The target is a TonB-dependent receptor from Segetibacter, or possibly one domain of it: MAIISGIVKDARSKTPLNEAVVTLSSSAFQGQKFALTDSTGMYSVRNLPAGNYKIAFEMEGYEKFTQENIALQPGMSLGVSFEMVKARKSKDKKIKQENENVITIKKDEN

The starting binder was a nanobody of 113 residues: EVQLVESGGGVVQPGGSLRLSCVASRIIVGLNIMAWYRQTPGNQRDWLATIFPNGMTEYADSVKGRFTVSRDNAKNTVYLQMNSLRPEDTALYYCRDILKGYWGQGTLVTVSS

Predicted starting complex, target first:
């Protein structure tokens, strides 16, 4: 009964991203679990078993990002926030080589 | 390119029901995140309902309890069952693959007495 939640923003403007797709997978269950961010950029996925997680962030016009090896303990509330980088022929593939992706992982005190 | 074709709109009296269909091509609806939106002239499109690949659904508060999203993977089709319709539900209705961003021409629903 663990939780993953967070905020998703545009990396450049820092504005919250509405309707970004958050996808979770883990060996602890079959298939994938999903959430959408709301108008404040927030998402939440509840009732998660403990385990090792892969989380993906996707949105139309943005580069997909995947983070592996997110450890989730029983009953943990984990914050995973991300700043997404626009895709669509961003000036050269060199932009992908720069350190523009920002992911923040915080234990939630609540 | 993804193509989404909505149908099933029409004129109905308040309290009535309609079922909208969205036939998809070049995507598999059961593997994608599909949603319904509606739009009145001069306004932004409002999200109504989403169905995820795992079968879970989410609804906007304004339609929860009245609208139901579902799908038939064999027909590659998403449905919106609309019950207890009200005049304020009059709009052009669209389906969308959230990540692809395509919009069809929509199907018009008119609720009038």
């Amino acid at each position: 009964m663990a939780i993953i939640s967070g905020i998703v923003k545009d990396a450049r403007s820092k504005t919250p991203l509405n309707e970004a797709v958050v996808t979770l997978s883990s060996s602890a269950f079959q298939g994938q679990k999903f959430a959408l961010t709301d108008s404040t950029g927030m998402y939440s996925v509840r009732n998660l078993p403990a385990g090792n997680y892969k989380i993906a962030f996707e949105m139309e016009g943005y580069e997909k990002f995947t983070q592996e090896n997110i450890a989730l303990q029983p009953g943990m509330s984990l914050g995973v926030s991300f700043e997404m980088v626009k895709a669509r022929k961003s000036k050269d593939k060199k932009i992908k080589q720069e350190n523009e992706n920002v992911i923040t992982i915080k234990k939630d005190e609540n | 390119e993804v193509q989404l074709v909505e149908s099933g709109g029409g004129v109905v009296q308040p309290g009535g029901s309609l079922r909208l269909s969205c036939v998809a091509s070049r995507i598999i609806v059961g593997l994608n995140i599909m949603a319904w939106y509606r739009q009145t002239p001069g306004n932004q499109r409002d999200w109504l309902a989403t169905i995820f690949p795992n079968g879970m659904t989410e609804y906007a508060d304004s339609v929860k309890g009245r609208f139901t999203v579902s799908r038939d993977n064999a027909k590659n089709t998403v449905y919106l069952q609309m019950n207890s319709l009200r005049p304020e539900d009059t709009a052009l209705y669209y389906c969308r693959d959230i990540l692809k961003g395509y919009w069809g021409q929509g199907t018009l629903v008119t609720v009038s007495s």

The site on the target combined strand residues (Glu19, Val21, Lys33, Phe34, Ala35, Leu36 and Glu58) with loop residues (Gln32, Met59 and Glu60), giving a hydrophobic patch alongside several acidic side chains. Positions are numbered sequentially along each chain, not by an antibody scheme. Nothing was tested at the bench: all structures and effects on binding here are computed.

At the start, the nanobody's CDR1 placed Ile33 against the target's Val21, and framework residue Tyr37 hydrogen-bonded to Glu19. In CDR2, Thr50, Phe52, Pro53 and Asn54 covered the target's Phe34 and Leu36 between them. CDR3 supplied Arg96 and Leu99. Each round applied one mutation to the running best and was compared with it.

Round 1 tried Leu99Arg in CDR3, and the design ranked worse. The leucine had rested against the target's Val21, Glu58 and Met59, whereas the arginine variant had no reliably predicted binding pose. A positive charge might seem a natural partner for the glutamates here, but it probably could not replace a compact hydrophobic contact.

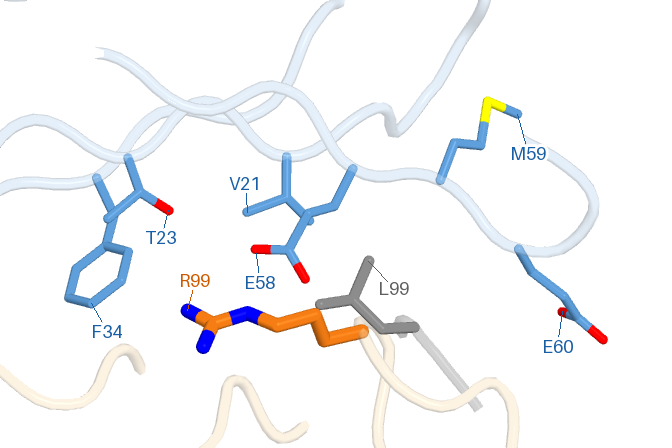
Leu99Arg near the target's Val21, Glu58, Met59 and Glu60, with the old side chain in gray, the new one in orange and target residues in blue. Here and below, any dashes link polar atoms that lie close in one sampled model; the description keeps to bonds found in a majority of the models.

Round 2 made Leu99Val, which was predicted to be harmful. Again the model could not settle on a placement for the binder. Valine is hydrophobic but a carbon shorter than leucine and branched closer to the backbone, so reach and shape seem to matter as well.

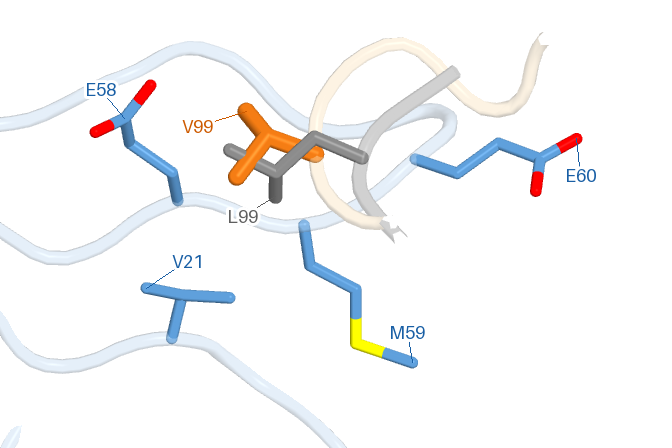
Leu99Val beside the target's Val21, Glu58, Met59 and Glu60.

With Arg96Lys in round 3, also in CDR3, predicted affinity increased. Arginine had formed salt bridges to the target's Glu19 and Glu60, and lysine kept only the one to Glu60. Its smaller charged group may fit the space more comfortably, though the contacts alone do not explain the gain. This design became the running best.

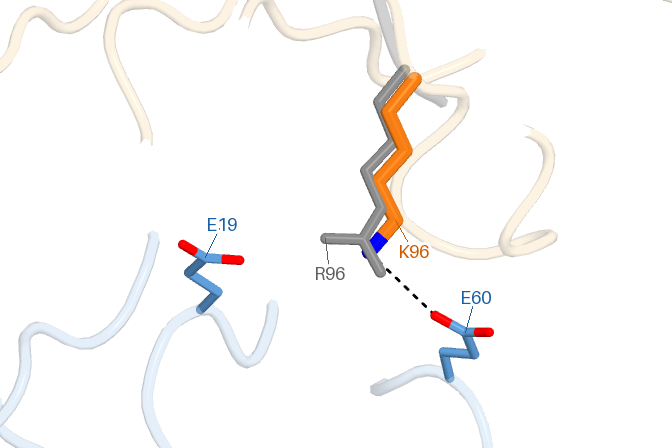
Arg96Lys with the target's Glu19 and Glu60.

In round 4, Asn54Ser in CDR2 had a negative predicted effect. In the running best, the asparagine hydrogen-bonded to the backbone of the target's Gln32 and lay against Phe34. With serine, the pose became uncertain. Its short side chain may be unable to provide both interactions.

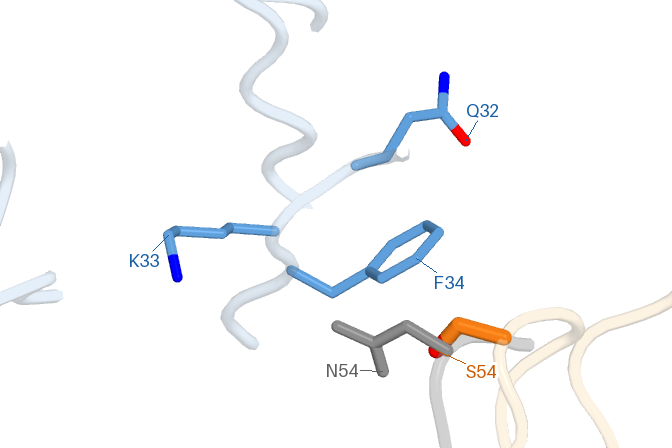
Asn54Ser next to the target's Gln32, Lys33 and Phe34.

Round 5 introduced Met56Gln in the same loop and was predicted to be helpful. Methionine had made no consistent contact with the target. Glutamine, similar in length but ending in an amide, hydrogen-bonded to the backbone of the target's Phe34 and also packed against that residue. The two new interactions plausibly account for the gain, and Gln56 was carried forward alongside Lys96.

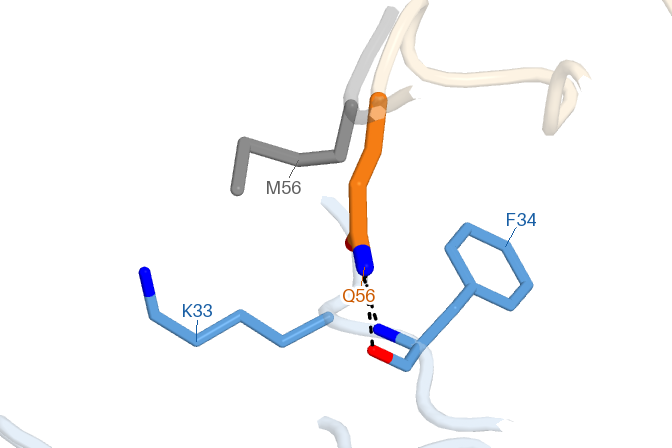
Met56Gln beside the target's Lys33 and Phe34.

Ile33Tyr, in round 6, ranked worse. This CDR1 isoleucine had packed against the target's Val21, and tyrosine kept that contact while also reaching Phe34. The contacts give no clear reason for the decline, although a large ring may be awkward where a smaller aliphatic side chain already fits.

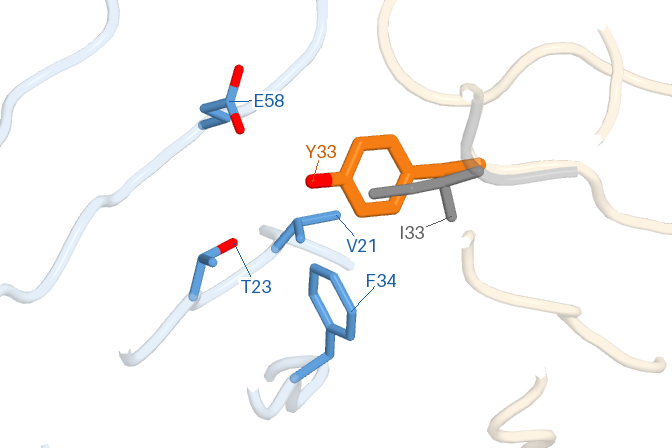
Ile33Tyr among the target's Val21, Thr23, Phe34 and Glu58.

Round 7 tested Gln56Lys, and predicted affinity decreased sharply. Lysine preserved the hydrogen bond to the backbone of the target's Phe34 but lost glutamine's packing against that residue. It also brought a positive charge close to the target's Lys33, which may have added to the cost. The hydrogen bond by itself was apparently not enough.

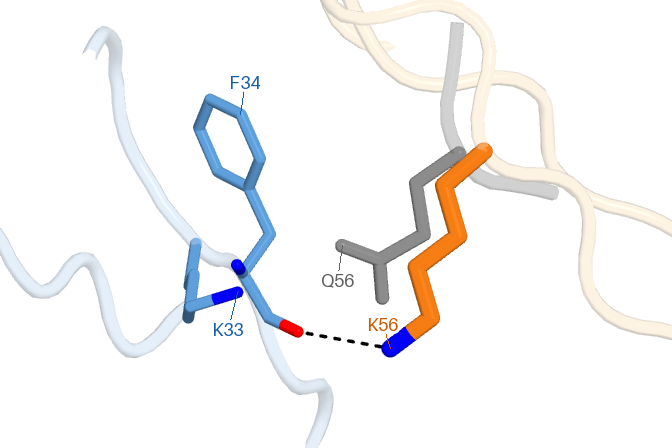
Gln56Lys with the target's Lys33 and Phe34.

In round 8, Ile98Leu in CDR3 was predicted to be highly advantageous. Isoleucine had only grazed the target's Val21 and Glu60. Leucine brushed those two as well as Glu19 and Leu36, still without firm packing. Such light contacts hardly explain so large a change, but moving the branch farther from the backbone may have let the loop settle better. Leu98 joined Lys96 and Gln56 in the running best.

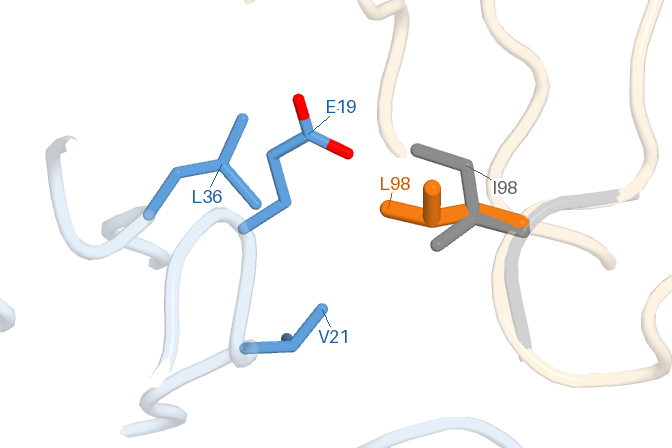
Ile98Leu facing the target's Glu19, Val21 and Leu36.

Round 9 made Ile28Thr in CDR1, which was predicted to be harmless but no improvement. Neither side chain had a lasting contact with the target, which probably explains why a switch from hydrophobic to polar mattered so little. The running best kept Ile28.

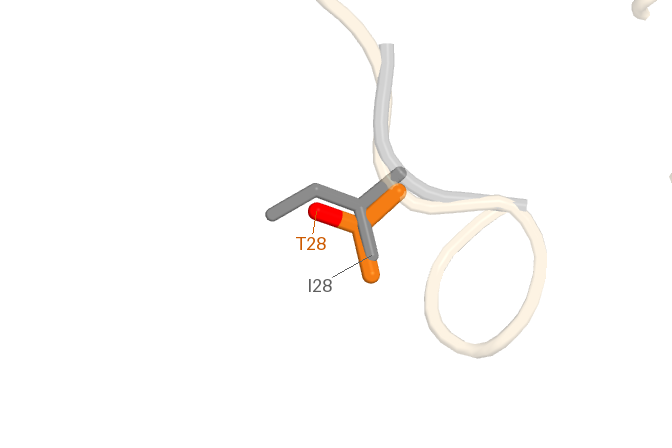
Ile28Thr, with no target residue close enough to be drawn.

Round 10 changed the binder's own residue 58, in CDR2, with Glu58Gln, and the design ranked about the same. The glutamate had only skimmed the target's Phe34 and Leu36. Glutamine packed against Leu36 and hydrogen-bonded to its backbone, while the binder's Phe52 gained a contact with the target's Ala35. These additions brought no clear predicted benefit, and the mutation was not kept.

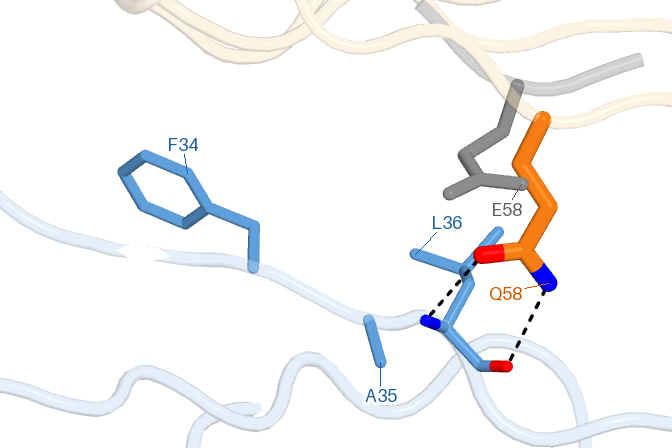
The binder's Glu58Gln beside the target's Phe34, Ala35 and Leu36.

Phe52Leu, the CDR2 mutation of round 11, was predicted to be very damaging. The binder's phenylalanine had spanned the target's Phe34 and Leu36, but leucine reached only Phe34. The broad aromatic ring seems to be needed to cover both parts of this hydrophobic surface at once.

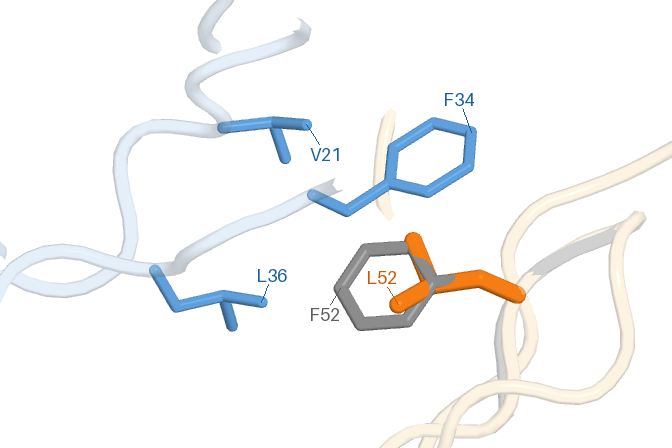
Phe52Leu with the target's Val21, Phe34 and Leu36.

Round 12 tried Leu99Ser, and the predicted effect was strongly negative. Leucine's contacts with the target's Val21, Glu58 and Met59 gave way to a complex with no dependable pose. Serine is both small and polar. Together with the arginine and valine results, this suggests that the position needs a hydrophobic side chain of about leucine's size and shape.

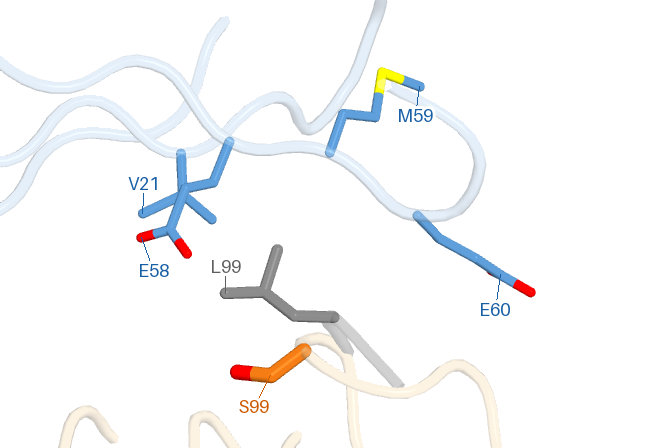
Leu99Ser, with the variant laid onto the earlier design's pose, near the target's Val21, Glu58, Met59 and Glu60.

In round 13, the binder's Glu58Thr was predicted to be tolerated, with little change either way. Threonine packed against the target's Leu36, where glutamate had made only glancing contact with Leu36 and Phe34. With glutamate, glutamine and threonine all ranking alike, this position appeared to be permissive. The glutamate stayed.

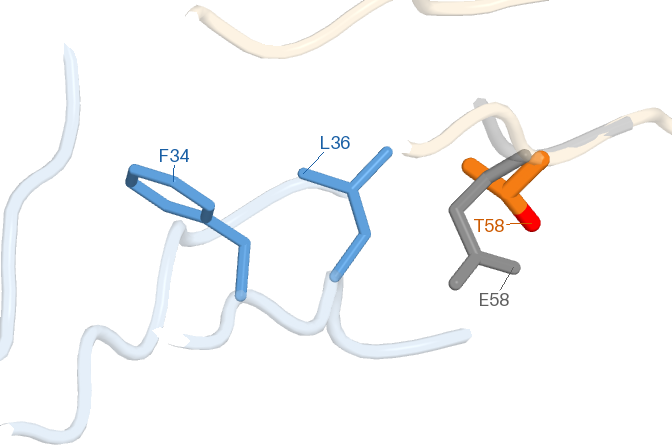
The binder's Glu58Thr next to the target's Phe34 and Leu36.

Round 14 brought Gln56Val, which ranked far worse. Valine made no steady contact with the target, giving up both the backbone hydrogen bond and the packing at Phe34. It is short, and its side chain cannot hydrogen-bond. Of methionine, lysine, valine and glutamine, only glutamine supplied both interactions, which is probably why it was favored.

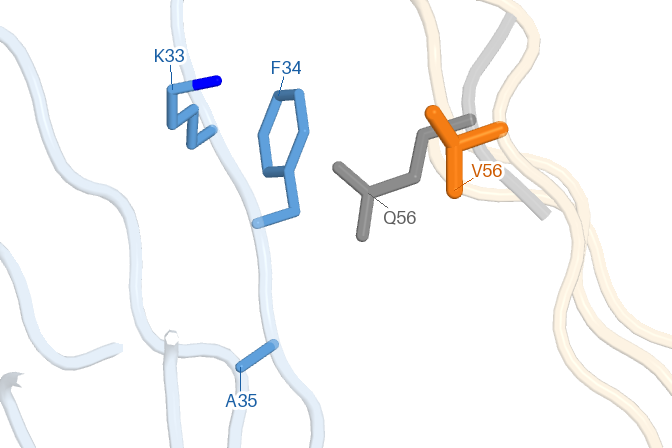
Gln56Val near the target's Lys33, Phe34 and Ala35.

With Lys96His in round 15, predicted affinity decreased steeply. Lysine's salt bridge to the target's Glu60 dwindled to a faint contact. Histidine is shorter and mostly uncharged at neutral pH, so it likely lacks both the reach and the charge that lysine and arginine offered.

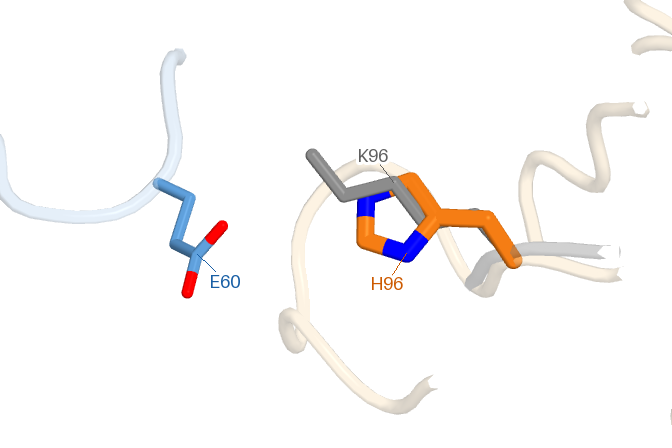
Lys96His with the target's Glu60.

Round 16 tested Leu98Tyr, which was predicted to be harmful. In place of leucine's light touches, tyrosine packed against the target's Glu19, Val21 and Leu36 and hydrogen-bonded to the Glu19 backbone. The binder's Glu58 also gained packing on Leu36. However, the binder's Tyr37 lost its packing on Glu19, and Thr50 lost its packing on Leu36. The bulky ring seems to have made its own contacts at its neighbors' expense, and Leu98 was retained.

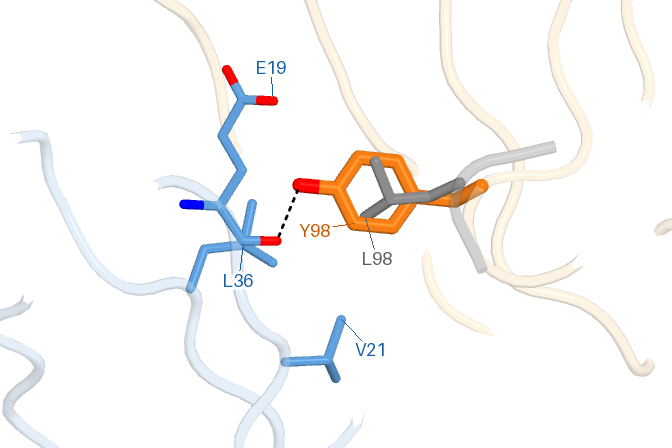
Leu98Tyr against the target's Glu19, Val21 and Leu36.

The best design overall was the one from round 8, carrying Met56Gln, Arg96Lys and Ile98Leu. It ranked far better than the start, and its interface was predicted with confidence.

Its sequence was: EVQLVESGGGVVQPGGSLRLSCVASRIIVGLNIMAWYRQTPGNQRDWLATIFPNGQTEYADSVKGRFTVSRDNAKNTVYLQMNSLRPEDTALYYCKDLLKGYWGQGTLVTVSS

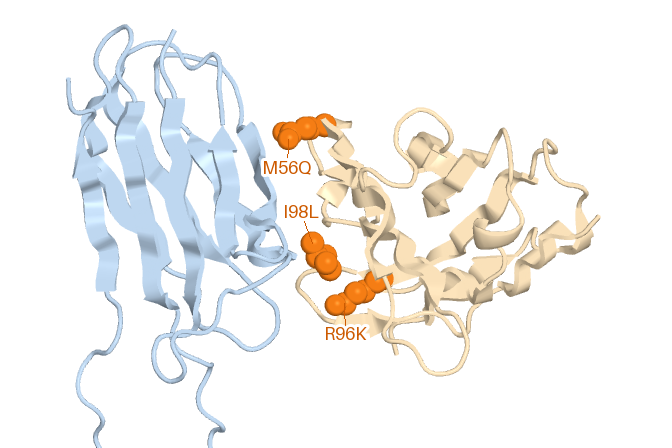
The whole final complex, with the target in pale blue, the binder in pale orange and the side chains that differ from the start as orange spheres.

For this target, the predictions favor close-fitting cover of the hydrophobic patch, with well-placed polar groups around it. On the binder, that means an aromatic ring at position 52 to span the target's Phe34 and Leu36, and leucine at 99 against the target's Val21, Glu58 and Met59. Isoleucine at 33 and leucine at 98 are each preferred to tyrosine, and leucine at 98 is much preferred to isoleucine. The amides of Asn54 and Gln56 suit the target's backbone at Gln32 and Phe34 while also packing on Phe34. Position 96 calls for a long, positively charged side chain to meet Glu60, with lysine the best of those tried. The binder's Tyr37, Trp47, Thr50 and Pro53 also contact the target in the final model, but they were never varied.

The predictions argue against shrinking the binder's side chains at 52, 54, 56 or 99, putting a positive charge at 56 or 99, or weakening the salt bridge to the target's Glu60. Binder positions 28 and 58 appear to leave some freedom. Extra contacts alone are a poor guide: several mutations added them without any predicted gain, so a new contact is best judged together with what happens to those around it.